Fitting a helical minibinder to a Clostridium specificity protein

How does a small protein grip a surface where oily side chains lie scattered among charges and exposed backbone? Covering the oily parts helps, but every polar group taken out of water needs a new partner. Our target, a type I restriction modification DNA specificity domain protein from Clostridium, poses this problem to a 68-residue minibinder that meets it with two helices.

Target sequence: MDINCETCYLYQIADINLSSRTLKETTEINNSYKLIDESCIDIFKQKIINTKPVGNSNMLYENVNIARKGDIIFSLKQNFIKGELCAALIEEDNILVPNNSFALIIPKNKSKSDDLMFLLKDDYVISQIKPLDTGSNYFNITVKELNNILIPTQT

Starting binder: MLSKKEQLKEAKKEFKEAAEPVYAEAHESKKEAREHGHSLEEAREQAQESLHKVLREYFKKVREVLAE

Predicted structure:
């Protein structure tokens, strides 16, 4: 144990994209499910402010995760509009999240979801993404790199 | 004597200054990899590791200021 450690890696306090959260078949979808994309997120409040109907097209929903209340969705394509992190705390169940655009962060302690969202929106998270620039207007982060985000230990 | 608010601002400034060489080195490493058609993975991984060292010192300083 590191007695000077006041930090931890994100993977130590959350799971990202658990396979149990992957949508397996479109027949699992019913009227209670809602879809989101980047336009559904208020980047200042870190909340979902809108949703889209799943629709009745016969499109396959490959690579879609099912978010539940207390999860955090985190954009894998950060552009830092107005200096803000594109992420949101999920406040209801049955939210479908494309995993090619978002990581689904599942806190290991659900009672700490609000605290984790607060920690993730701090300037030091943005600072850890900026060196991942690909030369475009976006800062693409992989799930592996997201797992390795360093955060201060709560308490 | 600086207030806690001023000490936290100084710690953040020190972090930003210490991070600049990491960003610069990451930029050059990615540029070279791109020019040779190589993956950016190693440059990104090294940048993340280097930044973690800077961040640990920043978090340590913040903790010390808040404990006063």
């Amino acid at each position: 144990m590191d007695i000077n450690c006041e930090t931890c890696y994100l993977y130590q306090i959350a799971d990202i994209n658990l396979s149990s959260r992957t949508l397996k078949e479109t027949t699992e979808i019913n009227n209670s499910y809602k879809l989101i994309d980047e336009s559904c997120i208020d980047i200042f409040k870190q909340k979902i402010i809108n949703t889209k109907p799943v629709g009745n097209s016969n499109m396959l929903y490959e690579n879609v995760n099912i978010a539940r209340k207390g999860d955090i969705i985190f954009s894998l394509k950060q552009n830092f509009i107005k200096g803000e992190l594109c992420a949101a705390l999920i406040e209801e169940d049955n939210i479908l999240v494309p995993n090619n655009s978002f990581a689904l962060i599942i806190p290991k302690n659900k009672s700490k979801s609000d605290d984790l969202m607060f920690l993730l929106k701090d300037d030091y998270v943005i600072s850890q993404i900026k060196p991942l620039d690909t030369g475009s207007n976006y800062f693409n982060i992989t799930v592996k790199e997201l797992n390795n985000i360093l955060i201060p230990t709560q308490t | 004597m600086l207030s806690k608010k001023e000490q936290l601002k100084e710690a953040k400034k020190e972090f930003k200054e210490a991070a600049e060489p990491v960003y610069a080195e990451a930029h050059e490493s990615k540029k070279e990899a791109r020019e040779h058609g190589h993956s950016l993975e190693e440059a990104r991984e090294q940048a993340q590791e280097s930044l973690h060292k800077v961040l640990r010192e920043y978090f340590k300083k913040v903790r010390e200021v808040l404990a006063e």

Each step makes substitutions in the parent sequence, the best design so far. All structures and effects here are computational predictions assessed at the interface, not measurements. Residues belong to the binder unless marked as the target's.

1. Problem: What does K30S+R44K, one substitution in each helix, do? Solution: It is expected to reduce affinity. K30 hydrogen-bonds to the backbone of target P131 and D133, while R44 bonds to the backbone of target L132 and N140 and pairs with target E145. The replacements lose all these links, though the cost cannot be divided between them.

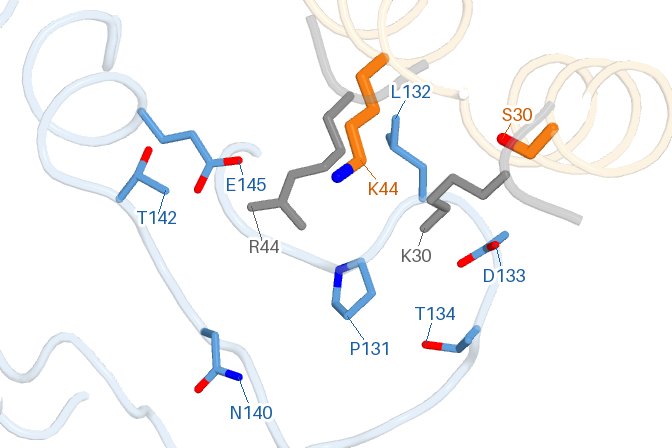
K30S+R44K near target P131, L132, D133, N140 and E145, with old side chains gray, new ones orange and target residues blue. Only one of the repeated predictions is pictured each time, with dashes for its possible hydrogen bonds; the text goes by what most predictions agree on, which may be fewer bonds.

2. Problem: How does L55F in helix 2 fare? Solution: Predicted affinity falls sharply. L55 rests against target Q128, and with phenylalanine no reliable complex emerges. The rigid ring may need more room than this spot offers.

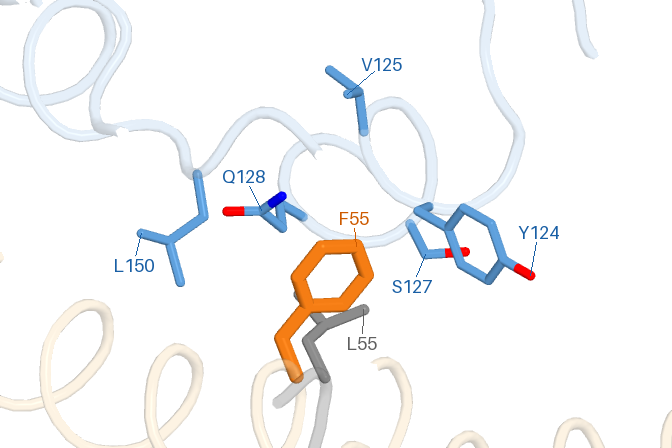
L55F beside target Y124, Q128 and L150.

3. Problem: What follows from R34K+R44V, spanning both helices? Solution: A large loss of affinity is expected. The pair replaces R34, which bonds to the backbone of target T134, along with R44 and its polar network. Valine cannot supply those links, but the binder's placement is too uncertain to say more.

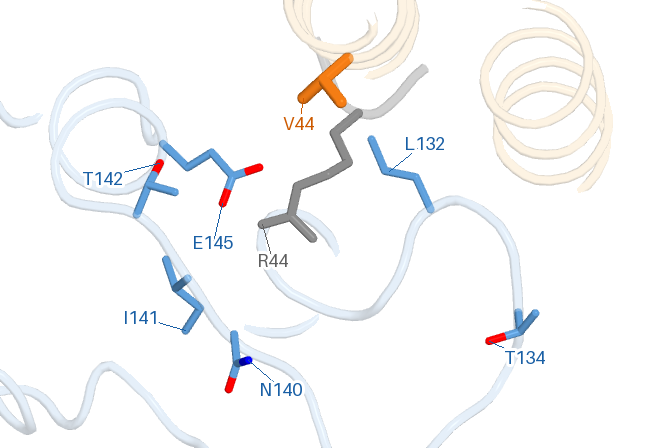
R44V among target L132, N140 and E145.

4. Problem: Does L51I in helix 2 matter? Solution: It is expected to enhance affinity, and it enters the parent sequence. Leucine touches target Q128 and P131, whereas isoleucine keeps only the first. Meanwhile, A26 meets target P131, and Y23 trades a backbone hydrogen bond with target S127 for packing. Branching nearer the backbone may let the helices settle differently.

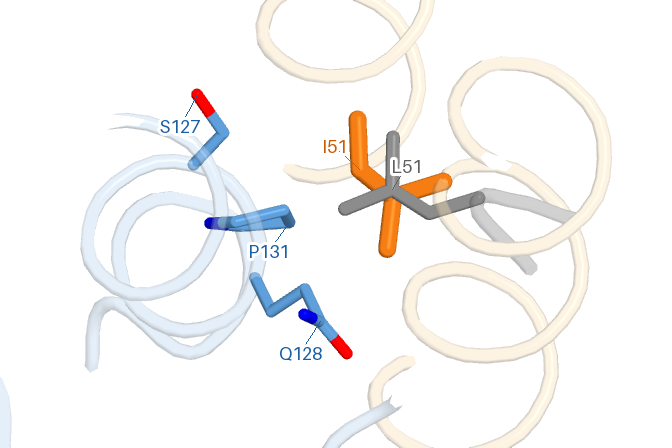
L51I with target S127, Q128 and P131.

5. Problem: What about H52L+R63L in helix 2? Solution: Modelled affinity drops steeply. H52 lies against target Y9 and L150 and hydrogen-bonds to target Q128 and N148; leucine retains only target L150. Position 63 shifts from target N4 to E6. Losing histidine's polar ring plausibly contributes.

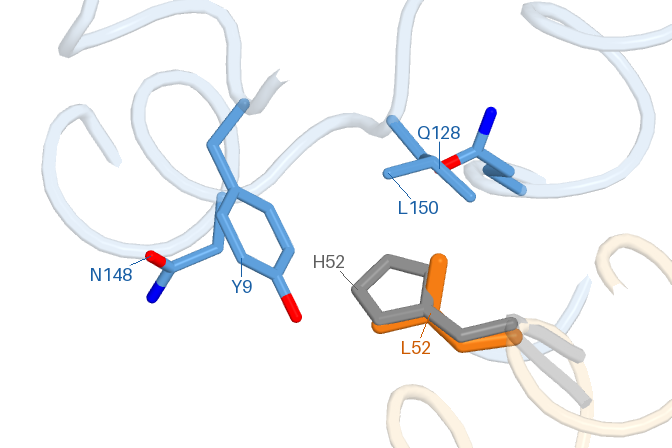
H52L amid target Y9, Q128, N148 and L150.

6. Problem: What is the effect of A47E in helix 2? Solution: It is expected to reduce affinity greatly. Alanine only grazes target P131, and the variant has no dependable docked structure. A longer, charged side chain probably fits poorly beside that nonpolar ring.

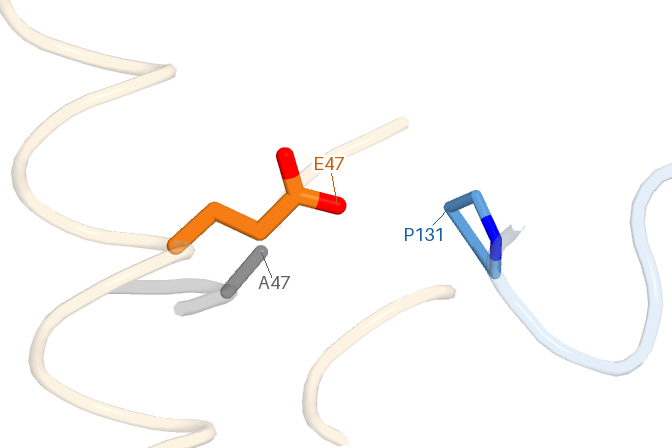
A47E next to target P131.

7. Problem: How does R44V behave alone? Solution: Predicted affinity declines. Valine still contacts target L132 but loses both backbone hydrogen bonds and the salt bridge to target E145. New packing by L40 and Q48 apparently cannot replace arginine's long reach and multiple hydrogen-bond donors.

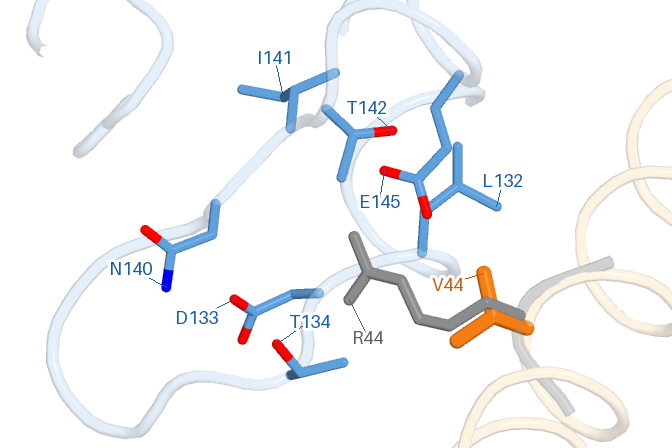
R44V facing target L132, N140 and E145.

8. Problem: What does F59Y do in helix 2? Solution: The added hydroxyl is expected to reduce affinity. F59 nestles among target T7, Y124 and P152, and tyrosine loses the contact with target Y124. This patch seems to prefer a wholly nonpolar ring.

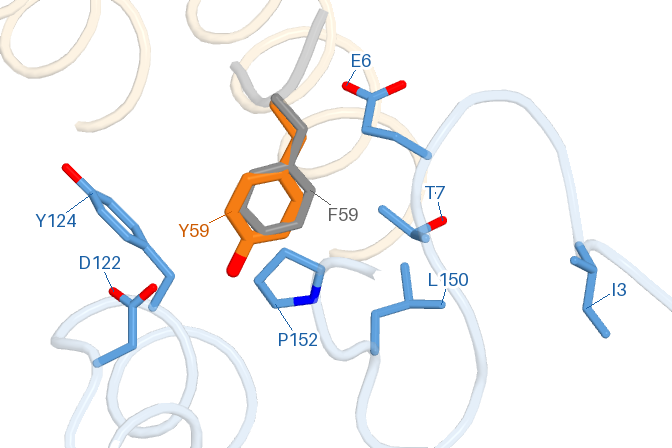
F59Y among target T7, Y124 and P152.

9. Problem: How does A19M+H27Q in helix 1 compare? Solution: Computed affinity rises, and both substitutions are kept. H27 only skims target D133, while glutamine settles against target T134, as does K30. Methionine brushes target S127 and P131, where alanine has no steady contact. K12 loses its salt bridge to target D123, and neither substitution can claim the net gain alone.

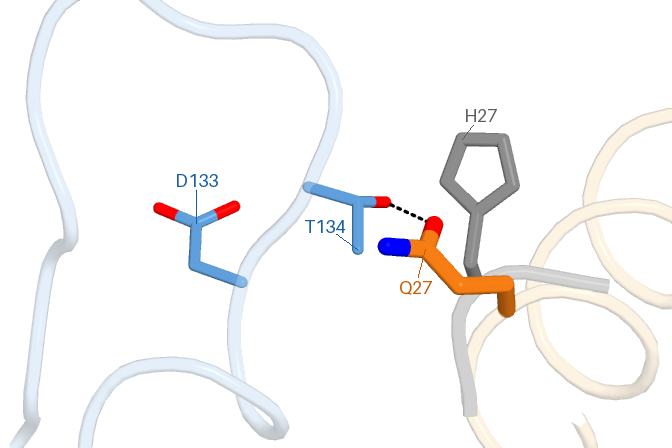
H27Q beside target D133 and T134.

10. Problem: What happens with the neighbors I51M+H52L? Solution: Much weaker binding is predicted, with no trustworthy arrangement of the complex. In the parent sequence, I51 covers target Q128 and P131, and H52 bonds to the backbone of target N148. H52L again accompanies a large loss, but flexible methionine may share responsibility.

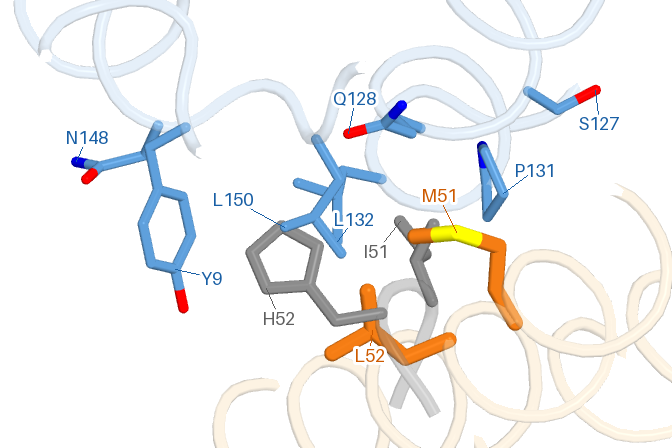
I51M+H52L near target Y9, Q128, P131 and N148.

11. Problem: Where does F59Y+L66A in helix 2 lead? Solution: The pair is expected to reduce affinity. Tyrosine keeps target T7 and P152 but gives up target Y124, L150 and I151. Position 66 has no lasting contact either way, so step 8 makes the hydroxyl the likelier cause.

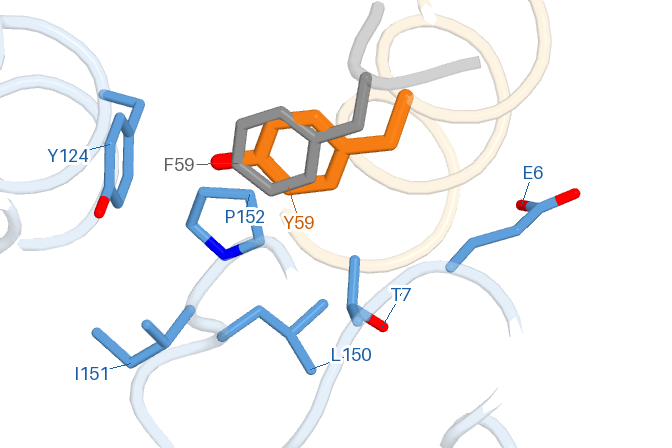
F59Y with target T7, Y124, L150, I151 and P152.

12. Problem: What comes of K16E+Q27F in helix 1? Solution: Predicted affinity is about unchanged, and the parent sequence stays. Reversing the charge at 16 removes a salt bridge to target D123 and a hydrogen bond to target S127, while F27 scarcely reaches target T134. K12 picks up the salt bridge, which may compensate.

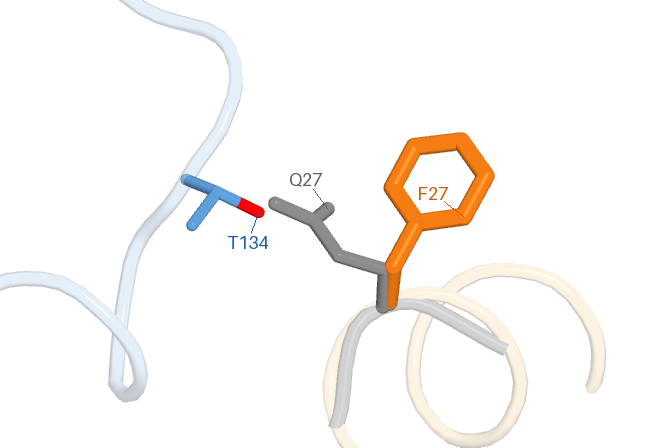
Q27F beside target T134.

13. Problem: How does E10L+L55V, one in each helix, perform? Solution: It is expected to enhance affinity, and both substitutions carry forward. Position 10 has no steady target contact before or after. Valine keeps leucine's contacts with target Q128 and L150, while F15 gains target Y124, I51 gains target L132, and R63 bonds to the backbone of target T153. A smaller residue at 55 may allow closer seating, consistent with step 2, though E10L could contribute.

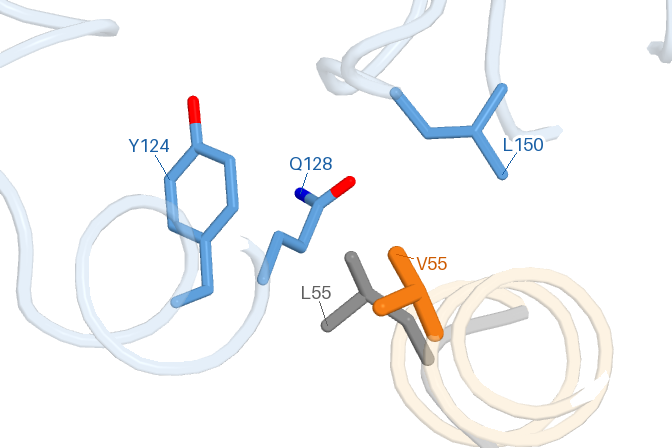
L55V near target Y124, Q128 and L150.

14. Problem: Does K60I in helix 2 make a difference? Solution: Expected affinity holds roughly level, and the substitution is not kept. Both side chains lean on target E6, suggesting that this contact does not need lysine's charge.

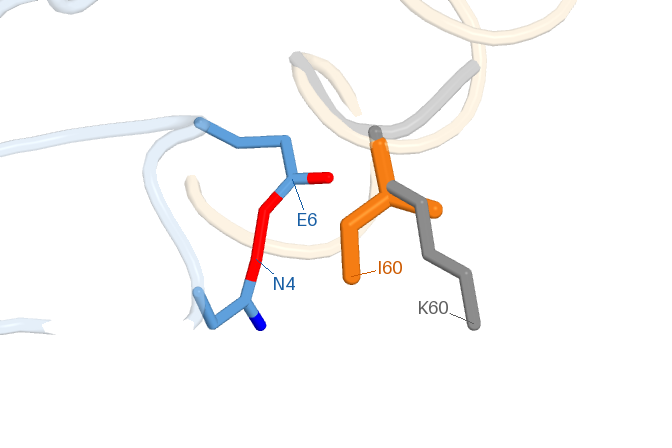
K60I with target N4 and E6.

15. Problem: And K60N+R63I? Solution: Binding is predicted to weaken. Asparagine loses the packing against target E6. Isoleucine still touches that residue but cannot reproduce R63's hydrogen bonds to the backbone of target C5 and T153. Either loss could matter.

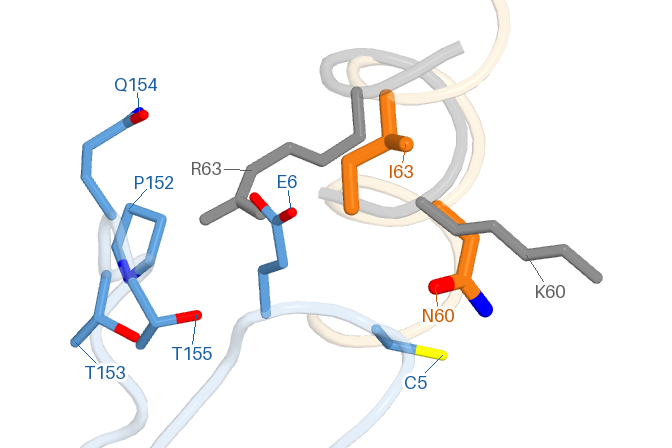
K60N+R63I near target C5, E6 and T153.

16. Problem: What does Q48H+R63K do in helix 2? Solution: It is expected to reduce affinity sharply. Histidine lies against target L132 and E145 but lacks glutamine's bond to the latter's backbone. Lysine keeps the positive charge yet loses both of R63's backbone bonds. Donor geometry appears to matter beyond simple polarity.

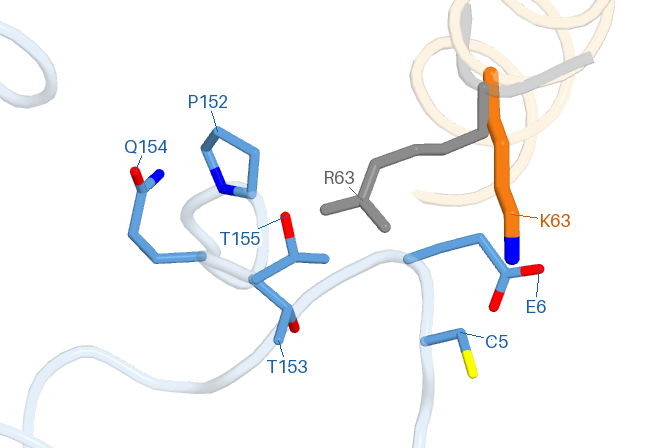
R63K beside target C5, E6 and T153.

17. Problem: What results from A26N+F59V, across the two helices? Solution: Computed affinity falls a long way. Asparagine bonds to the backbone of target P131 and L132, but K30 loses its own bond to that proline. Valine touches target E6 and T7 and no longer reaches target Y124 or P152, so the missing ring is a plausible cause.

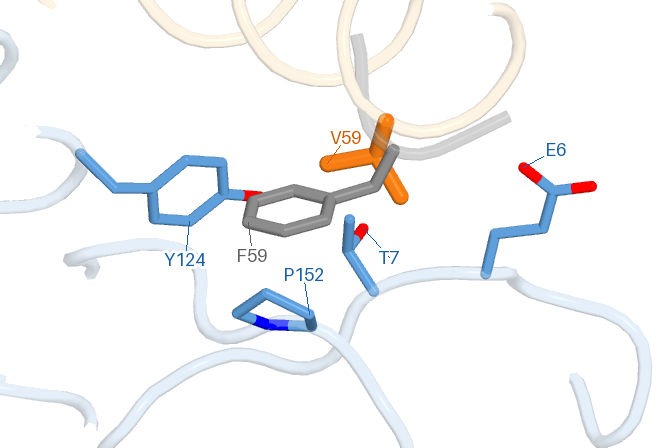
F59V among target E6, T7, Y124 and P152.

18. Problem: How does F15M+Y58W, again spanning both helices, turn out? Solution: Lower affinity is expected. Methionine keeps F15's contacts with target Y124 and S127, and tryptophan engages that tyrosine more fully than Y58 does. These local contacts do not explain the decline, although elsewhere A26 loses target P131 and R63 loses its bond to target T153.

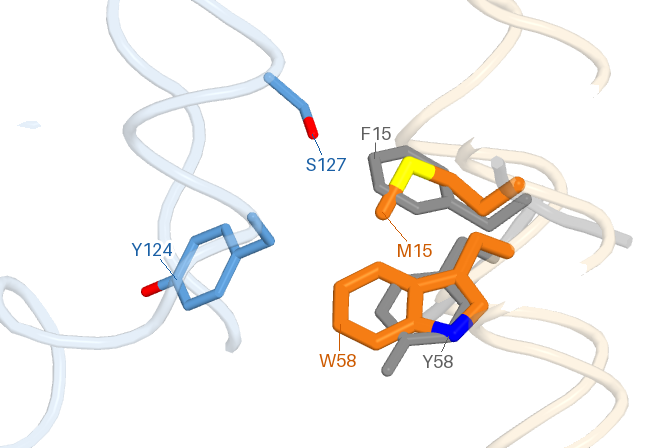
F15M+Y58W beside target Y124 and S127.

The best design is the parent sequence from step 13, carrying E10L+A19M+H27Q+L51I+L55V. Its predicted affinity is far above that of the starting binder.

Final binder: MLSKKEQLKLAKKEFKEAMEPVYAEAQESKKEAREHGHSLEEAREQAQESIHKVVREYFKKVREVLAE

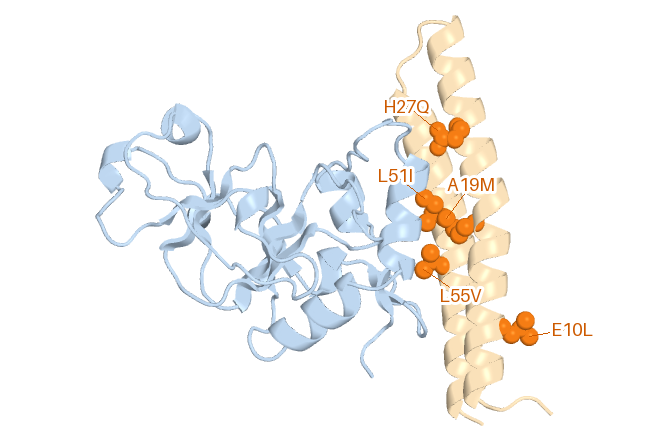
The final complex, with the target pale blue, the binder pale orange and substituted side chains as orange spheres.

What does this target want? The predictions favor compact nonpolar residues in the middle of the interface: I51 and V55 against target Q128, P131, L132 and L150, with a small alanine at 47. They also favor phenylalanine at 59, among target T7, Y124 and P152, with F15 covering the same tyrosine.

Around that packing, the models prefer side chains that hydrogen-bond to the target's backbone: K30, R44, Q48, H52 and R63. The case is clearest for R44, the only one substituted alone, which also pairs with target D133 and E145. Positions 16 and 60 look more tolerant. The predictions argue against a bulky ring at 55, glutamate at 47, a hydroxyl at 59, and exchanging backbone hydrogen bonds for packing or charge alone.